Swapping side chains on a minibinder for UPF0235 protein KsCSTR_07400

The target was UPF0235 protein KsCSTR_07400, from Planctomycetota.

Target sequence: MLDIIATNTGIIVFVKVQAGSGKDRIVGNLGGRLKLAVSAAPEKGKANKAVVELLAETFHINSSSIHIISGKTSRDKKIMIEGVTPESINTLLNFNL

Starting minibinder sequence: SDMTEEEKVEKAKHILRILVSALEIAFGSNQSKSAKRNLVKLLKDIYFDYLKDSGAKKKNRERLKADFEKVERYFLGLLN

A model of the two together, with the target as the first chain:
């Protein structure tokens, strides 16, 4: 089960990023963290943009609703996602949608 | 492209309000005192890291840290 912090506008999730992978995808739950793989190079701006775009696509929301609030230069990030609930995120991941 | 100093400060205040809402939700729940303390510490670490990367001037970052510390004292006080 993912470690999720509920807020009045959405959630905060703990994300681990693997840059330079072959394909952008949600890898799964890694000890309560959401592990992502992105093909973008590990340079800060490129990987971060790919992370935001992957999450926007996965949850069917605008990229403007996704904010990296901690760990912009780290593989370990805290990401604020507006307009989603802890239940909707866990449901998506449990069904591999 | 780049935010003004005033915009950086206002965004940081907005982030703080959202983190306070997370504390209000958790403290209104049946979570243990230990879980509530851990959340306060975690959100403090998140906020201080946000401020480090915000580009705001040191004077303003220190004021915003102090603002979180007031929030911290309030919520930890509810557990005593």
């Amino acid at each position: 089960m993912l470690d999720i912090i509920a807020t009045n506008t959405g959630i905060i999730v703990f994300v681990k990023v693997q840059a330079g992978s072959g394909k952008d995808r949600i890898v799964g739950n890694l000890g309560g963290r959401l592990k992502l793989a992105v093909s973008a190079a590990p340079e800060k701006g490129k990987a971060n943009k790919a992370v935001v775009e992957l999450l926007a696509e996965t949850f069917h929301i605008n990229s403007s609703s996704i904010h990296i609030i901690s760990g912009k230069t780290s593989r370990d990030k805290k990401i604020m996602i507006e307009g989603v609930t802890p239940e909707s995120i866990n449901t998506l991941l449990n069904f591999n949608l | 492209s780049d935010m003004t100093e005033e915009e950086k400060v206002e965004k940081a205040k907005h982030i703080l309000r959202i983190l306070v809402s997370a504390l209000e939700i958790a403290f209104g729940s049946n979570q243990s005192k230990s879980a509530k303390r851990n959340l306060v510490k975690l959100l403090k670490d998140i906020y201080f890291d946000y401020l480090k990367d915000s580009g705001a001037k040191k004077k303003n970052r220190e004021r915003l840290k102090a603002d979180f510390e007031k929030v911290e004292r309030y919520f930890l006080g509810l557990l005593n």

Every structure and effect described here was predicted, and none rests on a binding measurement.

The first mutant, I46M+E62K, was predicted to be advantageous over the starting design. On binder helix 2, I46 had rested against target I69, S70 and K78. Methionine kept I69 and K78 and traded S70 for target I12, so its flexible chain may have reached a more hydrophobic spot. Binder position 62, on helix 3, made no lasting contact either way, though neither swap was tested alone. This mutant became the reference, the best design so far and the parent of further swaps.

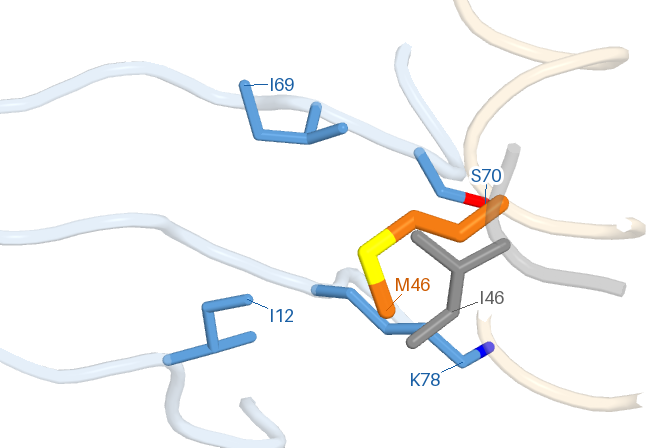
I46M beside target I12, I69, S70 and K78, with the old side chain in gray, the new one in orange and target residues in blue. In every panel, a dashed line is a polar contact in that particular model; the text goes by what most predictions agree on, which may be fewer bonds.

S21H+M46F was far less likely to bind than the reference, by the model. Binder S21, on helix 1, had hydrogen-bonded to both the backbone and side chain of target N8, while binder M46 had lain among target I12, I69 and K78. The mutant could not be placed reliably on the target. Either ring may have been too bulky for its site.

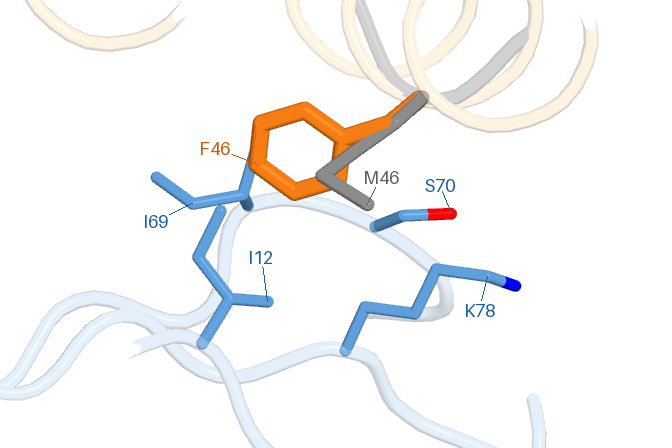
M46F laid onto the earlier pose, with target I12, I69, S70 and K78.

The single swap L19M was predicted to destabilize the complex severely. On binder helix 1, L19 had only grazed target I12 and M80, yet methionine left no convincing binding arrangement. Such light contacts did not explain so large an effect.

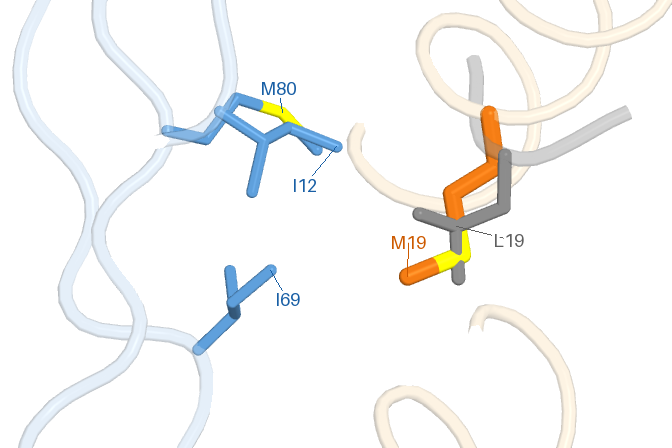
L19M with target I12, I69 and M80.

Next came A22D+L43V, which was expected to reduce affinity sharply. Binder A22 had sat at the edge of target I5, A6 and T7, and binder L43 had brushed that same I5. Afterwards the binder's placement was uncertain. A carboxylate beside this largely nonpolar loop could be costly, but the valine, a poorer helix former than leucine, may have shared the blame.

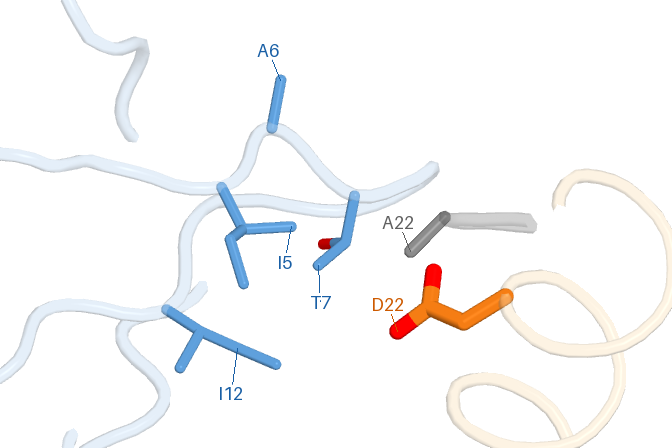
A22D with target I5, A6, T7 and I12.

S21Y was predicted to be highly damaging. With tyrosine replacing the binder serine that had hydrogen-bonded to target N8, no dependable complex emerged. This swap stood alone, and it suggested, in line with the earlier histidine mutant, that the target loop suited a small polar partner better than a ring.

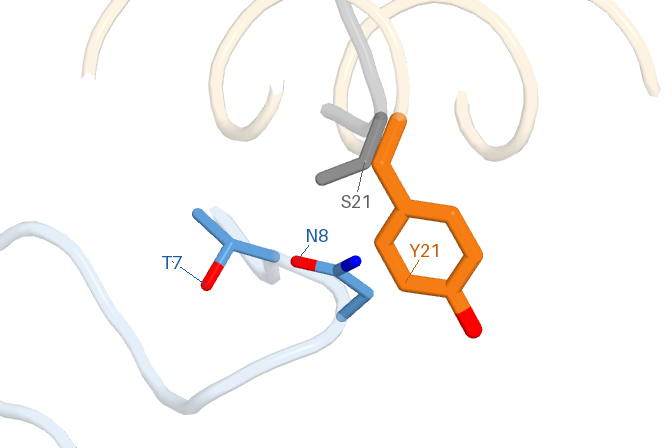
S21Y superimposed on the earlier pose, with target T7 and N8.

With L42V+Y50W, both on helix 2, the design was less likely to bind, by the model. Binder L42 had touched target F14 and K78, whereas the shorter valine reached only F14. Tryptophan still leaned on target I69, as tyrosine had, but binder I15 lost its contact with target M80. Thinner packing was a plausible cause, though it could not be assigned to one swap.

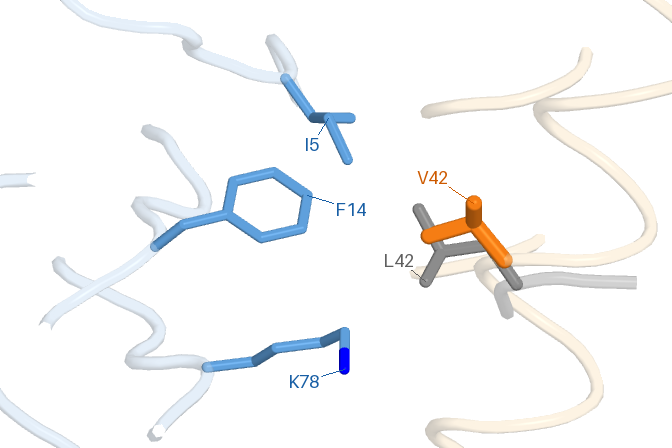
L42V with target I5, F14 and K78.

I15E was expected to reduce affinity greatly. This isoleucine on binder helix 1 had nestled against target M80, and the glutamate mutant found no well-defined position. A charged group probably paid too much for shedding water against a hydrophobic surface.

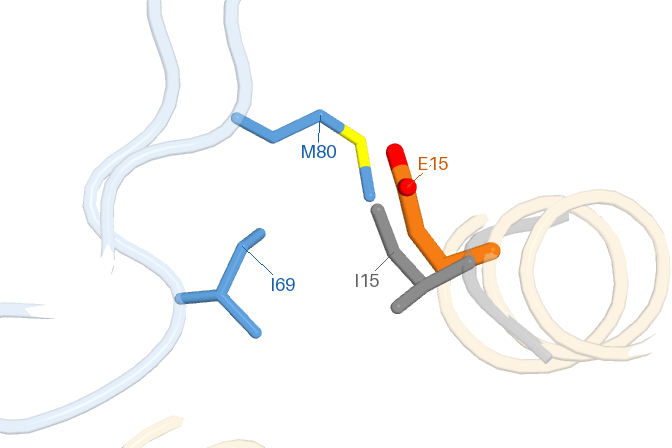
I15E laid onto the earlier pose, with target I69 and M80.

V20T was predicted to stabilize the complex. Neither valine nor threonine at this helix 1 position held a contact with the target, but elsewhere binder H14 gained a hydrogen bond to target E82. The effect may have been indirect, through a small shift in how the helix sat. V20T joined I46M+E62K in the reference.

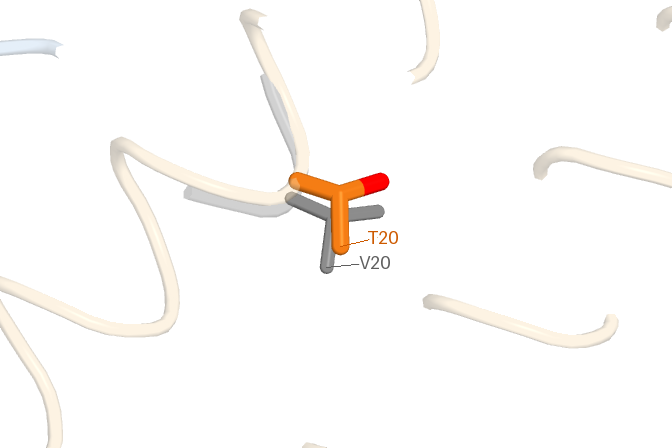
V20T, with no target residue close enough to draw.

K13E, also on helix 1, was expected to enhance affinity. Neither side chain engaged the target, so the contacts offered no explanation. Reversing the charge might have eased repulsion among the binder's nearby lysines. The swap was carried forward into the reference.

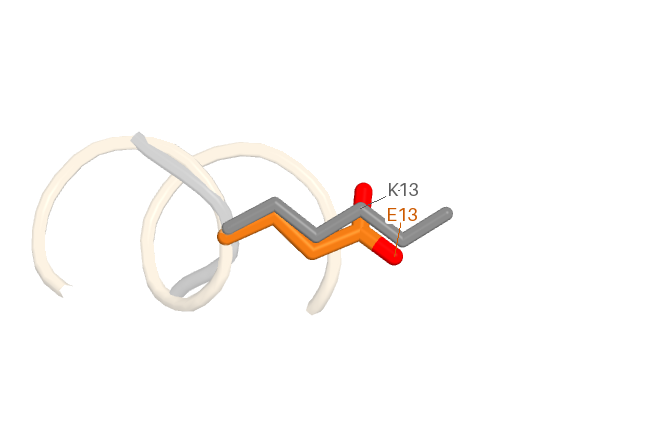
K13E, with no target residue near enough to show.

D53Q was predicted to be strongly damaging. On binder helix 2, D53 had scarcely reached target K72, whereas glutamine lay against that lysine and hydrogen-bonded to its backbone. Meanwhile binder I15, L19 and L42 lost their packing with target I69, M80 and K78, respectively. A new grip at the edge apparently came at the expense of the center.

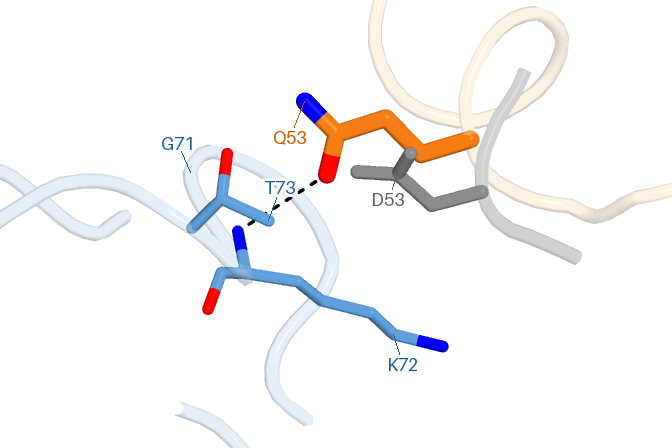
D53Q with target G71, K72 and T73.

At the same position, D53T made the design much less likely to bind, by the model. Threonine skimmed target K72 as aspartate had, but binder L19 parted from target M80, and binder I25 from target A6. Both replacements removed a negative charge near a target lysine and disturbed distant packing, so the aspartate may have helped to orient the binder.

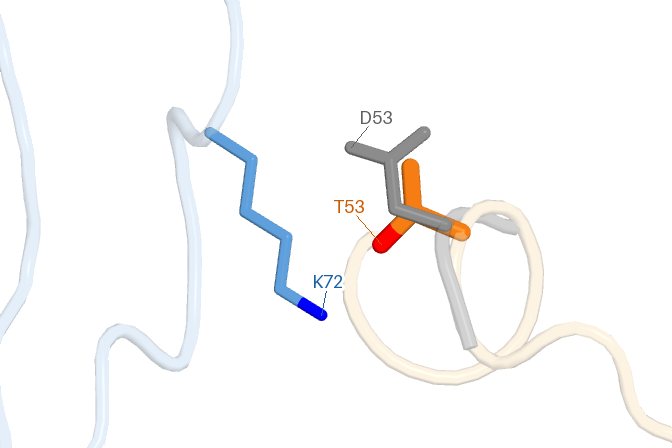
D53T with target K72.

Y50R was predicted to destabilize the complex greatly. The binder's tyrosine had covered target I69, and with arginine there was no trustworthy bound structure. A flexible, charged side chain was presumably a poor substitute for a ring on that hydrophobic strand residue.

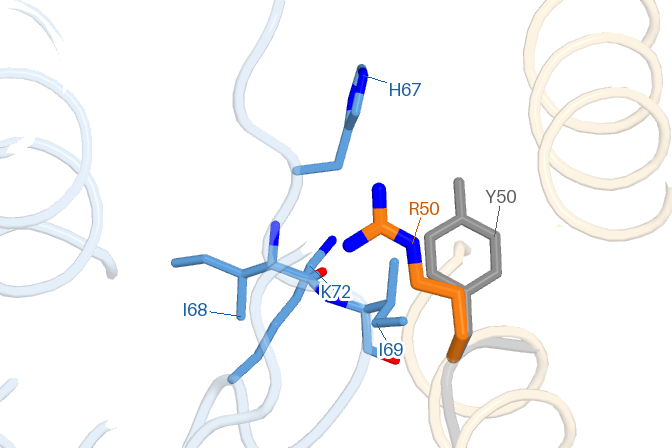
Y50R overlaid on the earlier pose, with target H67, I68, I69 and K72.

N80Q was predicted to be tolerated, with essentially no change. This conservative amide swap sat at the binder's C terminus, where neither residue kept in touch with the target. The reference stayed as it was.

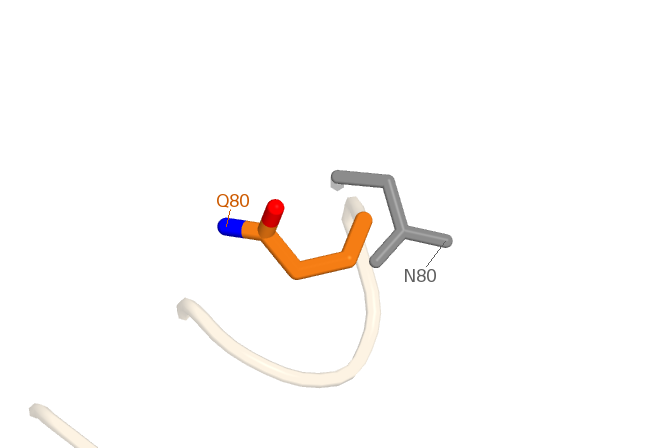
N80Q, with no target residue within drawing range.

The triple mutant K11I+L39Y+D49E was expected to reduce affinity. Locally, little changed: binder position 11 still grazed target H67, position 39 still met target I5, and position 49 kept its hydrogen bonds to target S70 and the G71 backbone. Elsewhere, binder H14 gained packing with target E82, and binder I15 with target H67 and M80, while binder L42 lost target F14 and K78. The gains on helix 1 seemingly did not repay the loss on helix 2, and no single swap could be blamed.

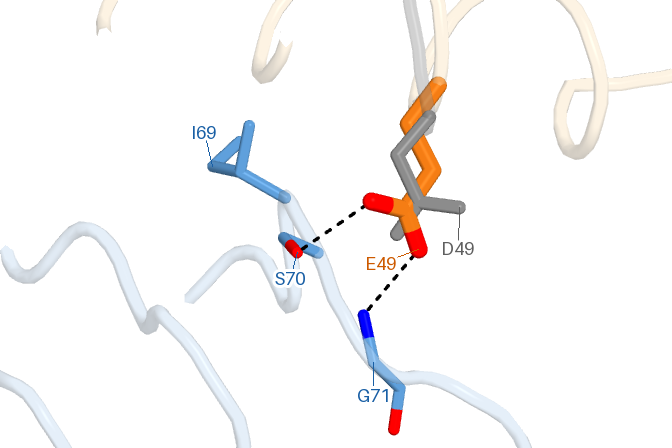
D49E with target I69, S70 and G71.

H14R+L19I+L42Q was about as likely to bind as the reference, by the model. Binder R14 formed a salt bridge with target E82 in place of histidine's hydrogen bond. However, binder I19 gave up leucine's contact with target M80, and binder Q42 merely brushed target F14, where leucine had pressed on F14 and K78. The charge pair may have offset the lost packing. These swaps were not kept.

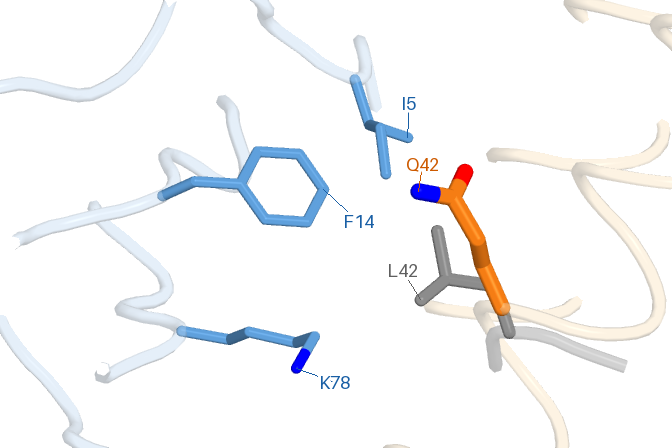
L42Q with target I5, F14 and K78.

G28A+R63K+N80Q was predicted to be advantageous. None of these binder positions had a persistent target contact before or after. Alanine favors a helix more than glycine does and might have steadied helix 1. N80Q had been neutral alone, but G28A was never separated from R63K on helix 3, so the credit remained open. All three entered the reference.

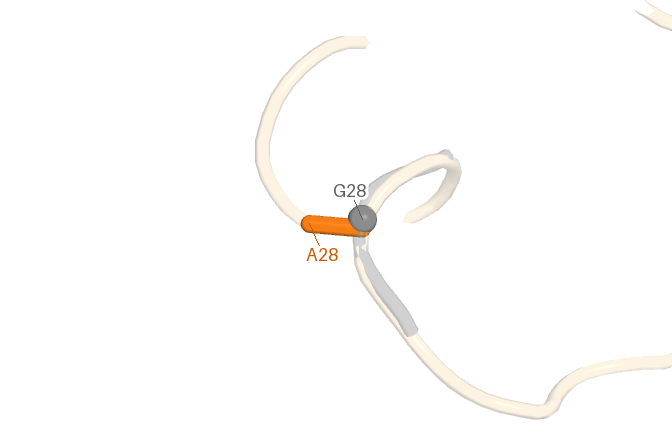
G28A, with no target residue close enough to appear.

Y50L was expected to reduce affinity. Leucine still contacted target I69, but the hydrogen bond between the backbones of binder position 50 and target I69 disappeared. The predicted cost was smaller than with arginine, suggesting that hydrophobicity did part of the job and tyrosine's shape helped to seat the helix.

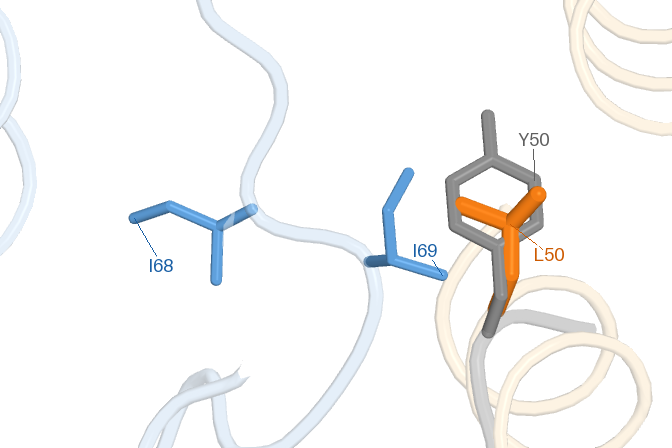
Y50L with target I68 and I69.

I15Q was predicted to be severely damaging. In the reference, binder I15 had fitted against target H67, I69 and M80, and with glutamine the binder had no credible placement. Since a neutral amide fared as poorly as glutamate, losing the branched hydrophobic side chain seemed a better explanation than charge alone.

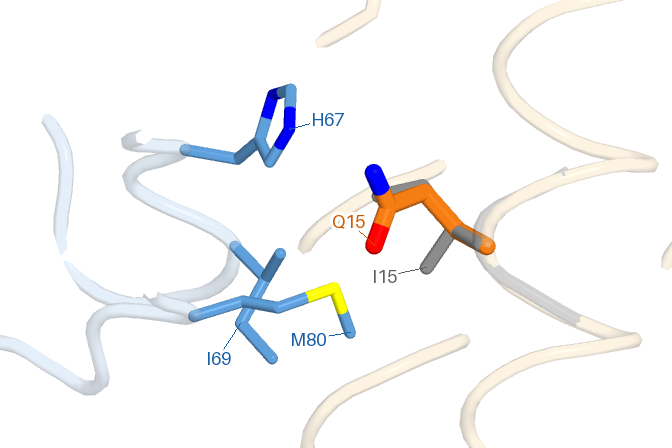
I15Q laid onto the earlier pose, with target H67, I69 and M80.

The best design overall carried K13E+V20T+G28A+I46M+E62K+R63K+N80Q. By the model, it was far more likely to bind than the starting design, and its interface was predicted with confidence.

Final sequence: SDMTEEEKVEKAEHILRILTSALEIAFASNQSKSAKRNLVKLLKDMYFDYLKDSGAKKKNRKKLKADFEKVERYFLGLLQ

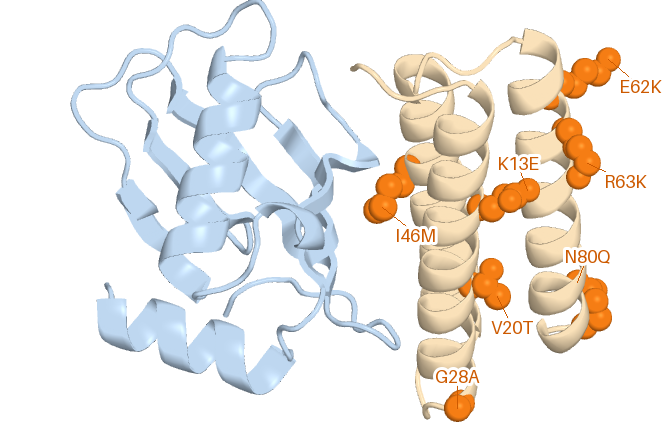
The whole final complex, with the target in pale blue, the binder in pale orange and side chains that differ from the start as orange spheres.

So what did this target want? The predictions favored a hydrophobic face spread over two binder helices. From helix 1, I15, I18 and L19 gathered around target M80, and I25 met target A6 and T7. From helix 2, L39 met target I5, L42 covered target F14 and K78, and M46 and Y50 shared target I69. Isoleucine at 15 and tyrosine at 50 were preferred over every alternative tried, while methionine at 46 had support only as part of a pair.

Around that face, the predictions favored a small serine at binder position 21 for target N8, an acid at 49 for target S70 and G71, a hydrogen-bond donor at 14 for target E82, and aspartate at 53 near target K72. They argued against polar residues at binder position 15, rings at 21, arginine at 50, methionine at 19 and, less certainly, charge at 22. New edge contacts were not worth lost central packing, whereas positions away from the interface deserved attention, since most of the retained swaps lay there.